The binder covers a patch of strands and adjoining loops, mixing aromatic, polar and charged side chains, on a Schistosoma WD repeat domain-containing protein. The target sequence may be just one domain of that protein, and the binder is a 119-residue nanobody (VHH). All structures and effects on binding described here are computed, and however believable, none has been measured.

Target sequence: MAPLTTTVDQYKLSSLPTDGVTAVRFQPGKAAPQFLVASSWDCTVRIYDVASGSQRLFYQHSTPVLDTAFSDTVHVVSGSLDGELKLFDCNTNQSKFCTIE

Starting nanobody: QVQLVESGGGLVQAGGTLKLSCAASGSSISRLIMAWYRQAPGKQRELVASIDDNGVTQYADSVKGRFTISKDNAENTLYLRMNSLKPEDTAVYYCKADEKRGYRLVDYWGQGTQVTVSS

A model of the two together, with the target as the first chain:
């Protein structure tokens, strides 16, 4: 019996994290989300365009990122293994915040 | 131990072009996340451009369309091509590399190169 299998056309994001993914979250709102965010053991947070699957933005922590979420449509919060907490502004591509060392 | 040495800074007139280089040693840049930062007098150091280990680039809004970050893996060198320079681009430009050591990213910084844009 030939497999009825799904085509290998299953959707993949480009520029995948290089270690385990710890969280994936869509941009909030009632319209179809434009972005999603992923955090990883590779110490990065990456922001992807949902329609194309392309990575648009990234930033890093000093240790594995354990969780991430959008705090509104244009800001991303993330926390890492050593307790560092960052707020990233998608419009300016700058992170702002103190880290707990 | 990764070491980074910047070069290519200098004095240039507004509208001009410069190309900064960051020569790396101690590790292959193909596996590093790298970036250019700048610091103007009296201001905080800010990200200018970054390139991750997949070659994906991003830019601060203030430089988009004018600056281009790139890696040359064969020369183990990071570049920043700066076009249409403005006086507000005047700053010390720093090269940064992040290397995964165990579970941590360890960052390395160059000593910086001065860029001065005159009107």
């Amino acid at each position: 019996m030939a497999p009825l299998t799904t085509t290998v056309d299953q959707y993949k994001l480009s520029s995948l994290p290089t270690d385990g993914v710890t969280a994936v979250r869509f941009q909030p709102g009632k319209a179809a989300p434009q972005f999603l965010v992923a955090s990883s053991w590779d110490c990065t947070v990456r922001i992807y365009d949902v329609a194309s699957g392309s990575q648009r933005l990234f930033y890093q922590h000093s240790t594995p990122v354990l969780d991430t979420a959008f705090s509104d449509t244009v800001h991303v919060v993330s926390g890492s293994l050593d307790g560092e907490l960052k707020l990233f502004d998608c419009n300016t591509n700058q992170s702002k915040f103190c880290t707990i060392e | 131990q990764v070491q980074l040495v910047e070069s290519g800074g200098g004095l240039v007139q507004a509208g001009g072009t410069l190309k900064l280089s960051c020569a790396a040693s101690g590790s292959s840049i193909s596996r590093l996340i790298m970036a250019w930062y700048r610091q103007a007098p009296g201001k905080q150091r800010e990200l200018v451009a970054s390139i991750d280990d997949n070659g994906v680039t991003q830019y601060a809004d203030s430089v988009k369309g004018r600056f281009t970050i790139s890696k040359d893996n064969a020369e183990n060198t990071l570049y920043l091509r700066m076009n249409s320079l403005k006086p507000e681009d005047t700053a010390v430009y720093y090269c940064k590399a992040d290397e995964k050591r165990g579970y941590r990213l360890v960052d390395y910084w160059g000593q910086g190169t001065q860029v001065t844009v005159s009107s």

Numbering is sequential along each chain and follows no antibody scheme. In the starting model, the nanobody's CDR2 lies across target F58, Q55 and R46, while CDR1 also reaches F58. CDR3 meets target D19, W41, C43, Q60 and the loop from S62 to P64. Mutations are always in the binder, and each variant is compared with the parent sequence, meaning the best design up to that point.

V106I, in CDR3, is predicted to be harmless. Neither valine nor the slightly larger isoleucine makes lasting contact with the target, so the extra carbon probably has nothing to act on. The parent sequence stays as it is.

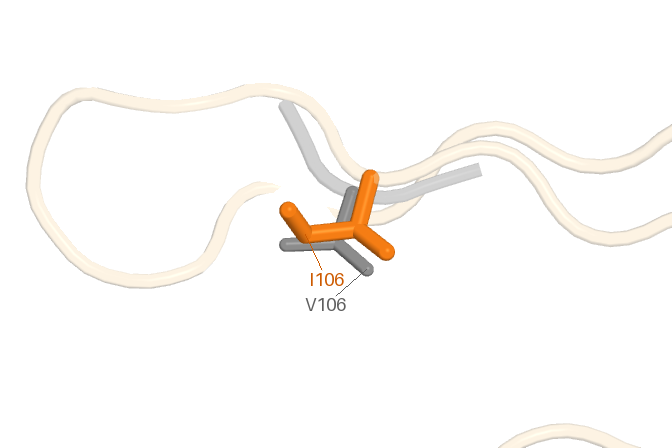
V106I has no target residue near enough to draw; in the close-ups, the old side chain is gray, the new one orange and target residues blue. These views use one predicted model apiece and draw its polar contacts as dashes; the description keeps to bonds found in a majority of the models.

D52L+K100Q is predicted to be very harmful. In the parent sequence, CDR2's D52 forms a salt bridge with target R46, hydrogen-bonds to Q55 and rests on F58. CDR3's K100 pairs with target D19, bonds to the W41 backbone and touches C43. The variant cannot be placed reliably on the target and is dropped. Leucine's inability to hydrogen-bond may matter, but the two mutations cannot be judged separately.

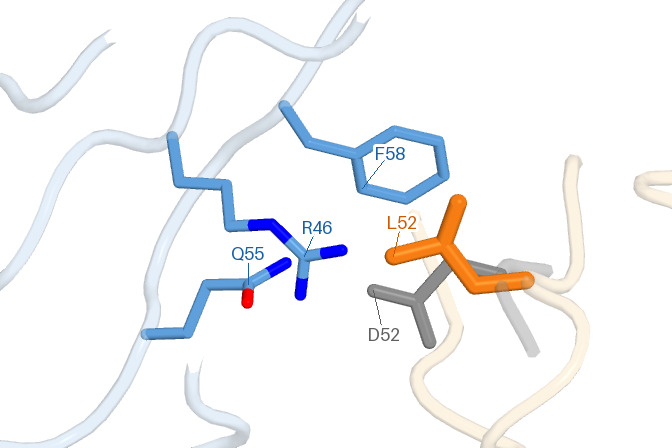
D52L is shown with target R46, Q55 and F58.

For D53E in CDR2, the predicted effect is neutral. Glutamate keeps the aspartate's salt bridge with target R46 and reaches T18, but it also brings its negative charge near target D42. The added contact and the repulsion may cancel, and the parent sequence keeps D53.

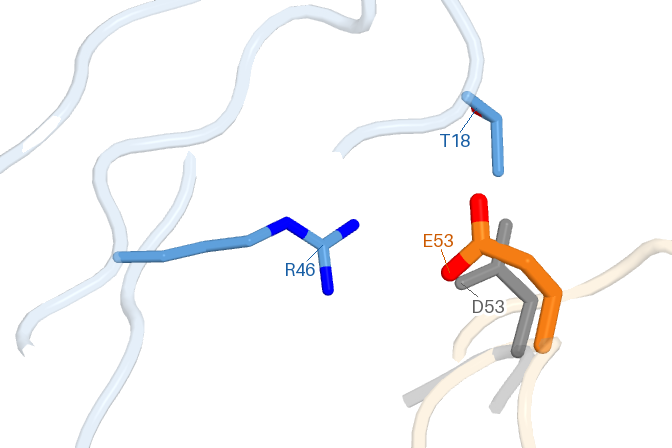
D53E is shown with target T18 and R46.

N54F+R104E comes out as strongly harmful in the prediction. Binder N54, in CDR2, normally lies against target S15, and R104, in CDR3, against T63. The variant has no dependable bound model and is set aside. A large ring in place of a small amide could be the trouble, as could the charge reversal.

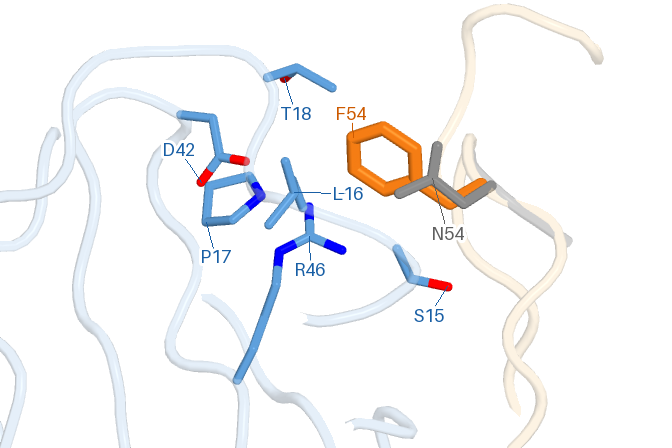
N54F is laid onto the parent's pose, near target S15, L16, T18 and R46.

D52S+Y103W is expected to do serious harm. Serine is uncharged and may be too short to reproduce D52's bond to target Q55. Tryptophan puts a wider ring where CDR3's Y103 fits against target W41 and P64. With no trustworthy pose, the blame cannot be assigned, and neither mutation is kept.

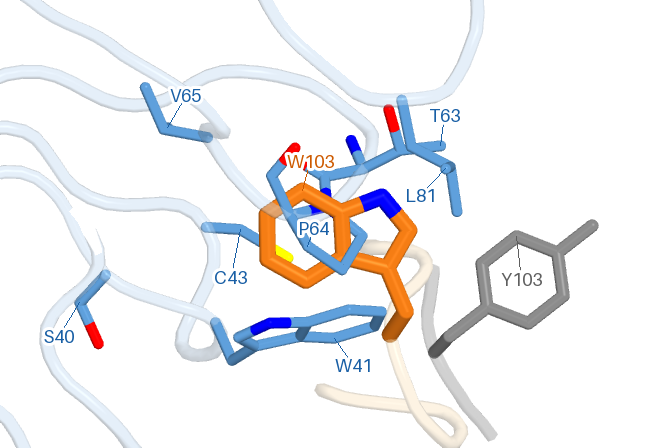
Y103W is laid onto the parent's pose, among target W41, C43, T63 and P64.

K100N alone is predicted to be very harmful, and it is rejected. The lysine's links to target D19, the W41 backbone and C43 give way to an uncertain placement of the whole nanobody. Asparagine offers neither the charge nor the long hydrocarbon stem of lysine, so a short polar group seems a poor fit here, though this does not show which property is missed.

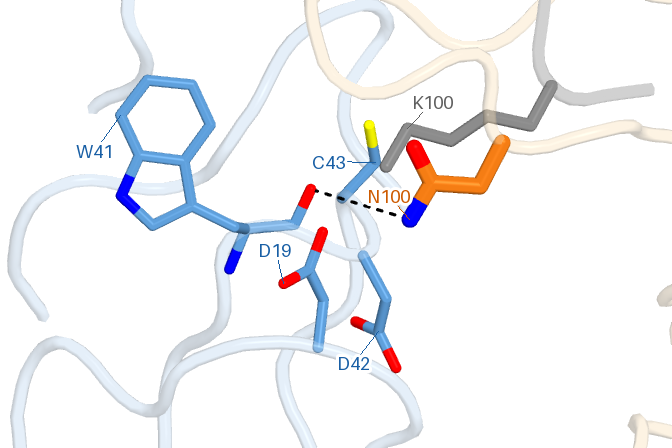
K100N is shown with target D19, W41, D42 and C43.

The CDR2 pair V56F+Y59D is predicted to be harmless. Valine touches target Q55, whereas phenylalanine spreads over Q55, R56 and F58. Position 59 loses its backbone hydrogen bond to target N93 and makes no stable contact. Elsewhere, binder I33 reaches target Q60 and binder D53 bonds to T18, while binder S50 leaves F58. Gains and losses appear to balance, and the parent sequence is unchanged.

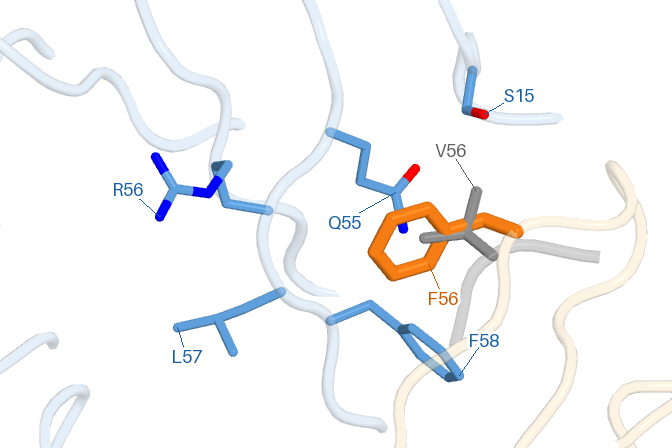
V56F is shown with target Q55, R56, L57 and F58.

A large harmful effect is predicted for Y103F. Tyrosine packs against target W41 and P64, and removing only its hydroxyl leaves no convincing bound model. Those packing contacts do not explain such a loss. A polar tip may matter here, although no hydrogen bond from it is seen. Y103 stays.

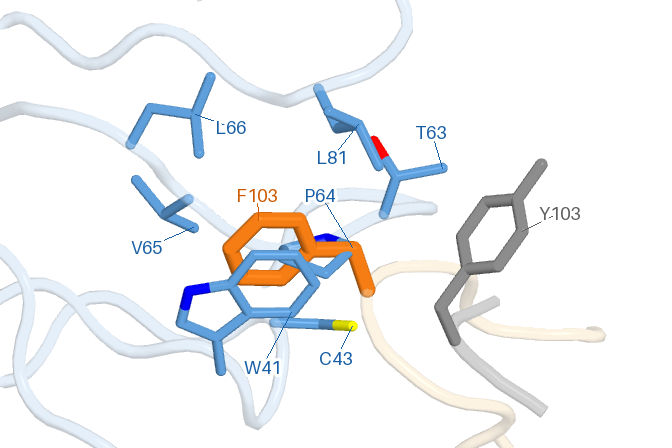
Y103F is laid onto the parent's pose, near target W41, T63, P64 and L81.

With D53Q+N54Q, the prediction is essentially unchanged. Binder Q53 gives up the salt bridge to target R46 and only grazes R46 and T18. Binder Q54 stays against target S15 and adds a hydrogen bond to the L16 backbone, which may make up for the lost charge pair. The variant is not carried forward.

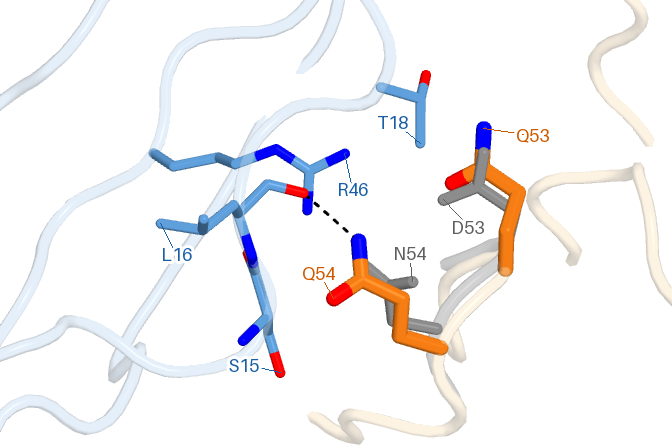
D53Q and N54Q are shown with target S15, L16, T18 and R46.

S50N+L105M is predicted to be very helpful. In CDR2, asparagine sits on target F58 as serine does. In CDR3, methionine keeps leucine's packing on target C43, Q60 and S62, along with the backbone-to-backbone hydrogen bond to S62. New contacts appear nearby: binder I33 with target Q60, V56 with F58, and K100 with D42. The longer side chains may let the surfaces settle together more closely, but neither mutation can take the credit alone. This variant becomes the parent sequence.

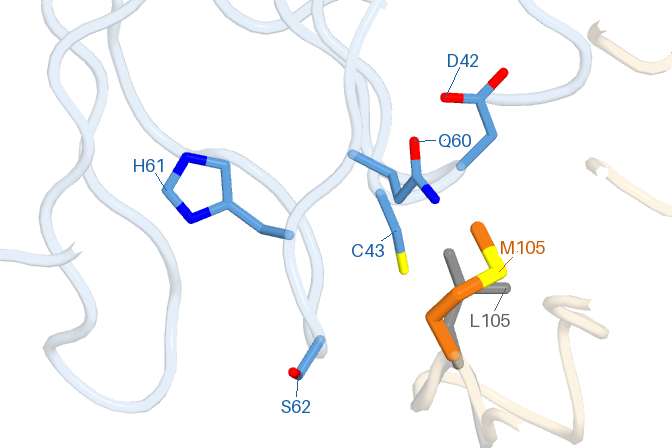
L105M is shown with target C43, Q60, H61 and S62.

Q58H+Y103E is predicted to be severely harmful. Binder Q58, in CDR2, lies against target L57, F58 and N93 and hydrogen-bonds to the F58 backbone, a fit that a stiffer histidine may not copy. Glutamate at 103 removes the ring from target W41 and P64 and adds negative charge in the neighborhood of D19. Either change could account for the lack of a reliable pose, and both are discarded.

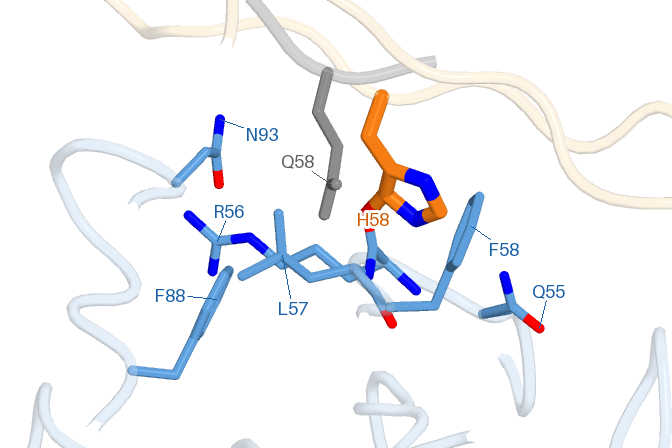
Q58H is shown with target R56, L57, F58 and N93.

Q58S+K100L is predicted to be helpful. Serine gives up the glutamine's packing and its bond to the target F58 backbone, and bonds to target N93. Leucine keeps the contact with target D42 but loses those to D19 and the W41 backbone. Binder N50 now bonds to the F58 backbone, and framework L47 packs against target N93 and makes a backbone hydrogen bond to Q94. Binder V56 leaves target F58, and Y59 loses its bond to N93.

The lysine's charge is therefore dispensable in this setting. Given the K100N result, nonpolar bulk may be what position 100 needs, although the parent differs and the gain could come from Q58S. Both mutations enter the parent sequence.

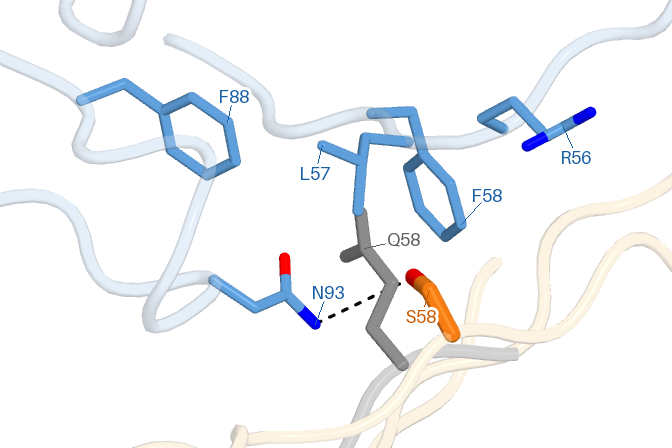
Q58S is shown with target R56, L57, F58 and N93.

Y103R is expected to be harmless. Arginine preserves the packing on target W41 and P64 and adds a salt bridge with D19, while binder N50 loses a hydrogen bond to target N93. Like tyrosine, arginine is long with a flat, hydrogen-bond-donating end, which may be why it serves. It brings no clear gain, so Y103 remains.

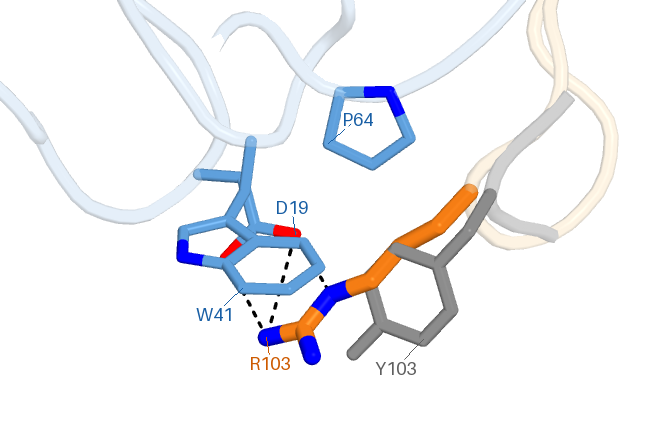
Y103R is shown with target D19, W41 and P64.

The prediction for I33S+R104Q is strongly harmful. I33, in CDR1, packs on target F58, whereas binder R104 only brushes target C43, S62 and T63. The variant has no well-defined pose and is dropped. Losing nonpolar cover on F58 is a plausible cause, but the arginine may matter too, since R104E is also part of a heavily penalized pair.

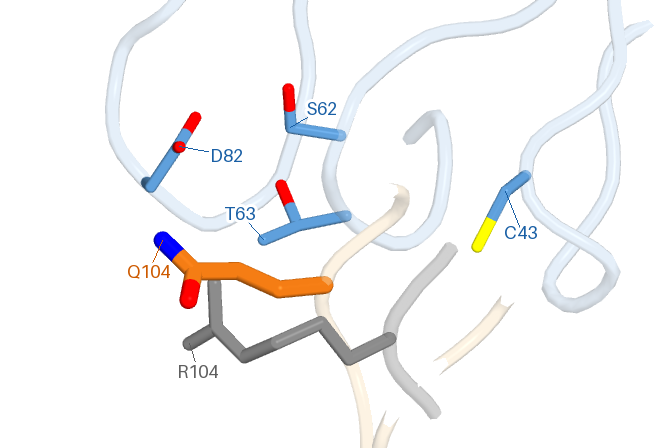
R104Q is shown with target C43, S62, T63 and D82.

D52N is predicted to be helpful. The amide gives up the salt bridge with target R46 but keeps the hydrogen bond to Q55 and the packing on F58. Binder N54 gains hydrogen bonds to R46 and Q55, and binder V56 returns to F58, while S58 loses its bond to target N93. Shape and hydrogen bonding seem to count for more than charge at 52, perhaps because neighboring D53 already pairs with R46. N52 joins the parent sequence.

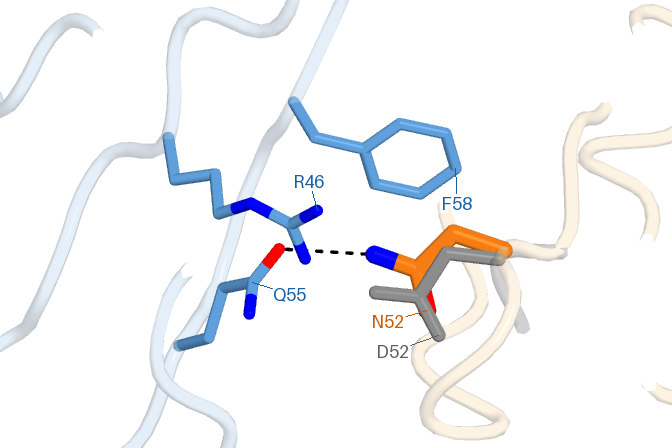
D52N is shown with target R46, Q55 and F58.

The same kind of exchange in reverse, N54D, is predicted to be harmful. Aspartate stays against target S15 but loses the bonds to R46 and Q55. Binder D53 also loses its salt bridge with R46, N50 its bond to target N93, and S58 its bond to the target R56 backbone, although S58 regains N93. Adjacent acids at 53 and 54 may repel each other and unsettle the loop. N54 is retained.

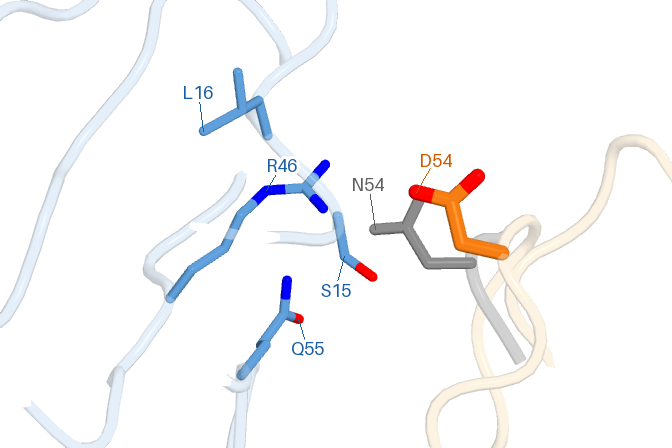
N54D is shown with target S15, L16, R46 and Q55.

D53Y is predicted to do great harm and is not adopted. It removes the salt bridge with target R46, and no credible bound arrangement emerges. Because glutamine is tolerated here alongside N54Q in an earlier parent, lost charge may not be the whole explanation. The ring could be too bulky for the space beside target T18 and R46.

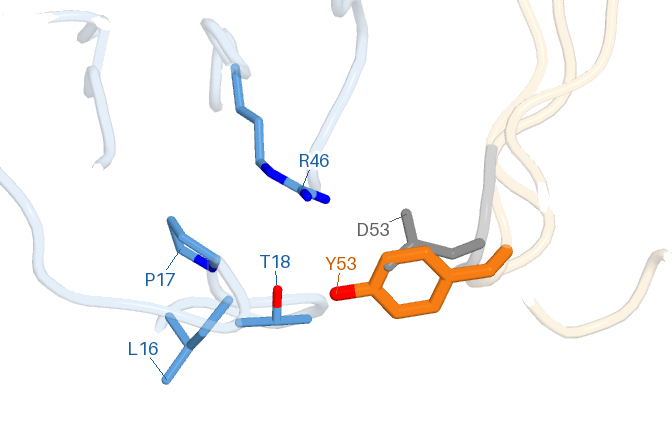
D53Y is laid onto the parent's pose, near target L16, P17, T18 and R46.

The best design overall carries S50N+D52N+Q58S+K100L+L105M. It is predicted to bind far better than the starting nanobody, and its interface is modelled with confidence.

Final nanobody: QVQLVESGGGLVQAGGTLKLSCAASGSSISRLIMAWYRQAPGKQRELVANINDNGVTSYADSVKGRFTISKDNAENTLYLRMNSLKPEDTAVYYCKADELRGYRMVDYWGQGTQVTVSS

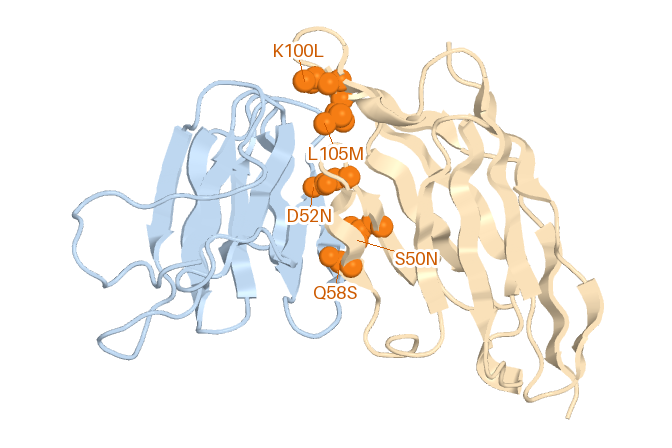
The final complex is shown with the target pale blue, the binder pale orange and the side chains that differ from the start as orange spheres.

On this target, the predictions favor covering F58 with binder I33, N50, N52 and V56, and meeting R46 and Q55 with compact polar side chains. That means neutral amides at binder 52 and 54, with an acid between them at 53 for target R46. A small serine at binder 58 bonds to the target R56 backbone, and framework L47 and D61 extend the interface over target T92 to Q94.

In CDR3, the predictions favor leucine at 100 against target D42, methionine at 105 against C43, Q60 and S62, and D98 bonded to Q60. The preferences at 50, 58, 100 and 105 rest on paired mutations. Target W41 and P64 appear to want a long side chain with a polar tip at binder 103, either tyrosine or arginine.

The clearest things to avoid are tyrosine at binder 53, aspartate at 54, asparagine at 100 and phenylalanine at 103. Changes at 33 and 104 deserve caution, though they are tested only in pairs. Added salt bridges are no sure route to better predicted binding here, where packing and well-placed neutral hydrogen bonds seem to matter at least as much.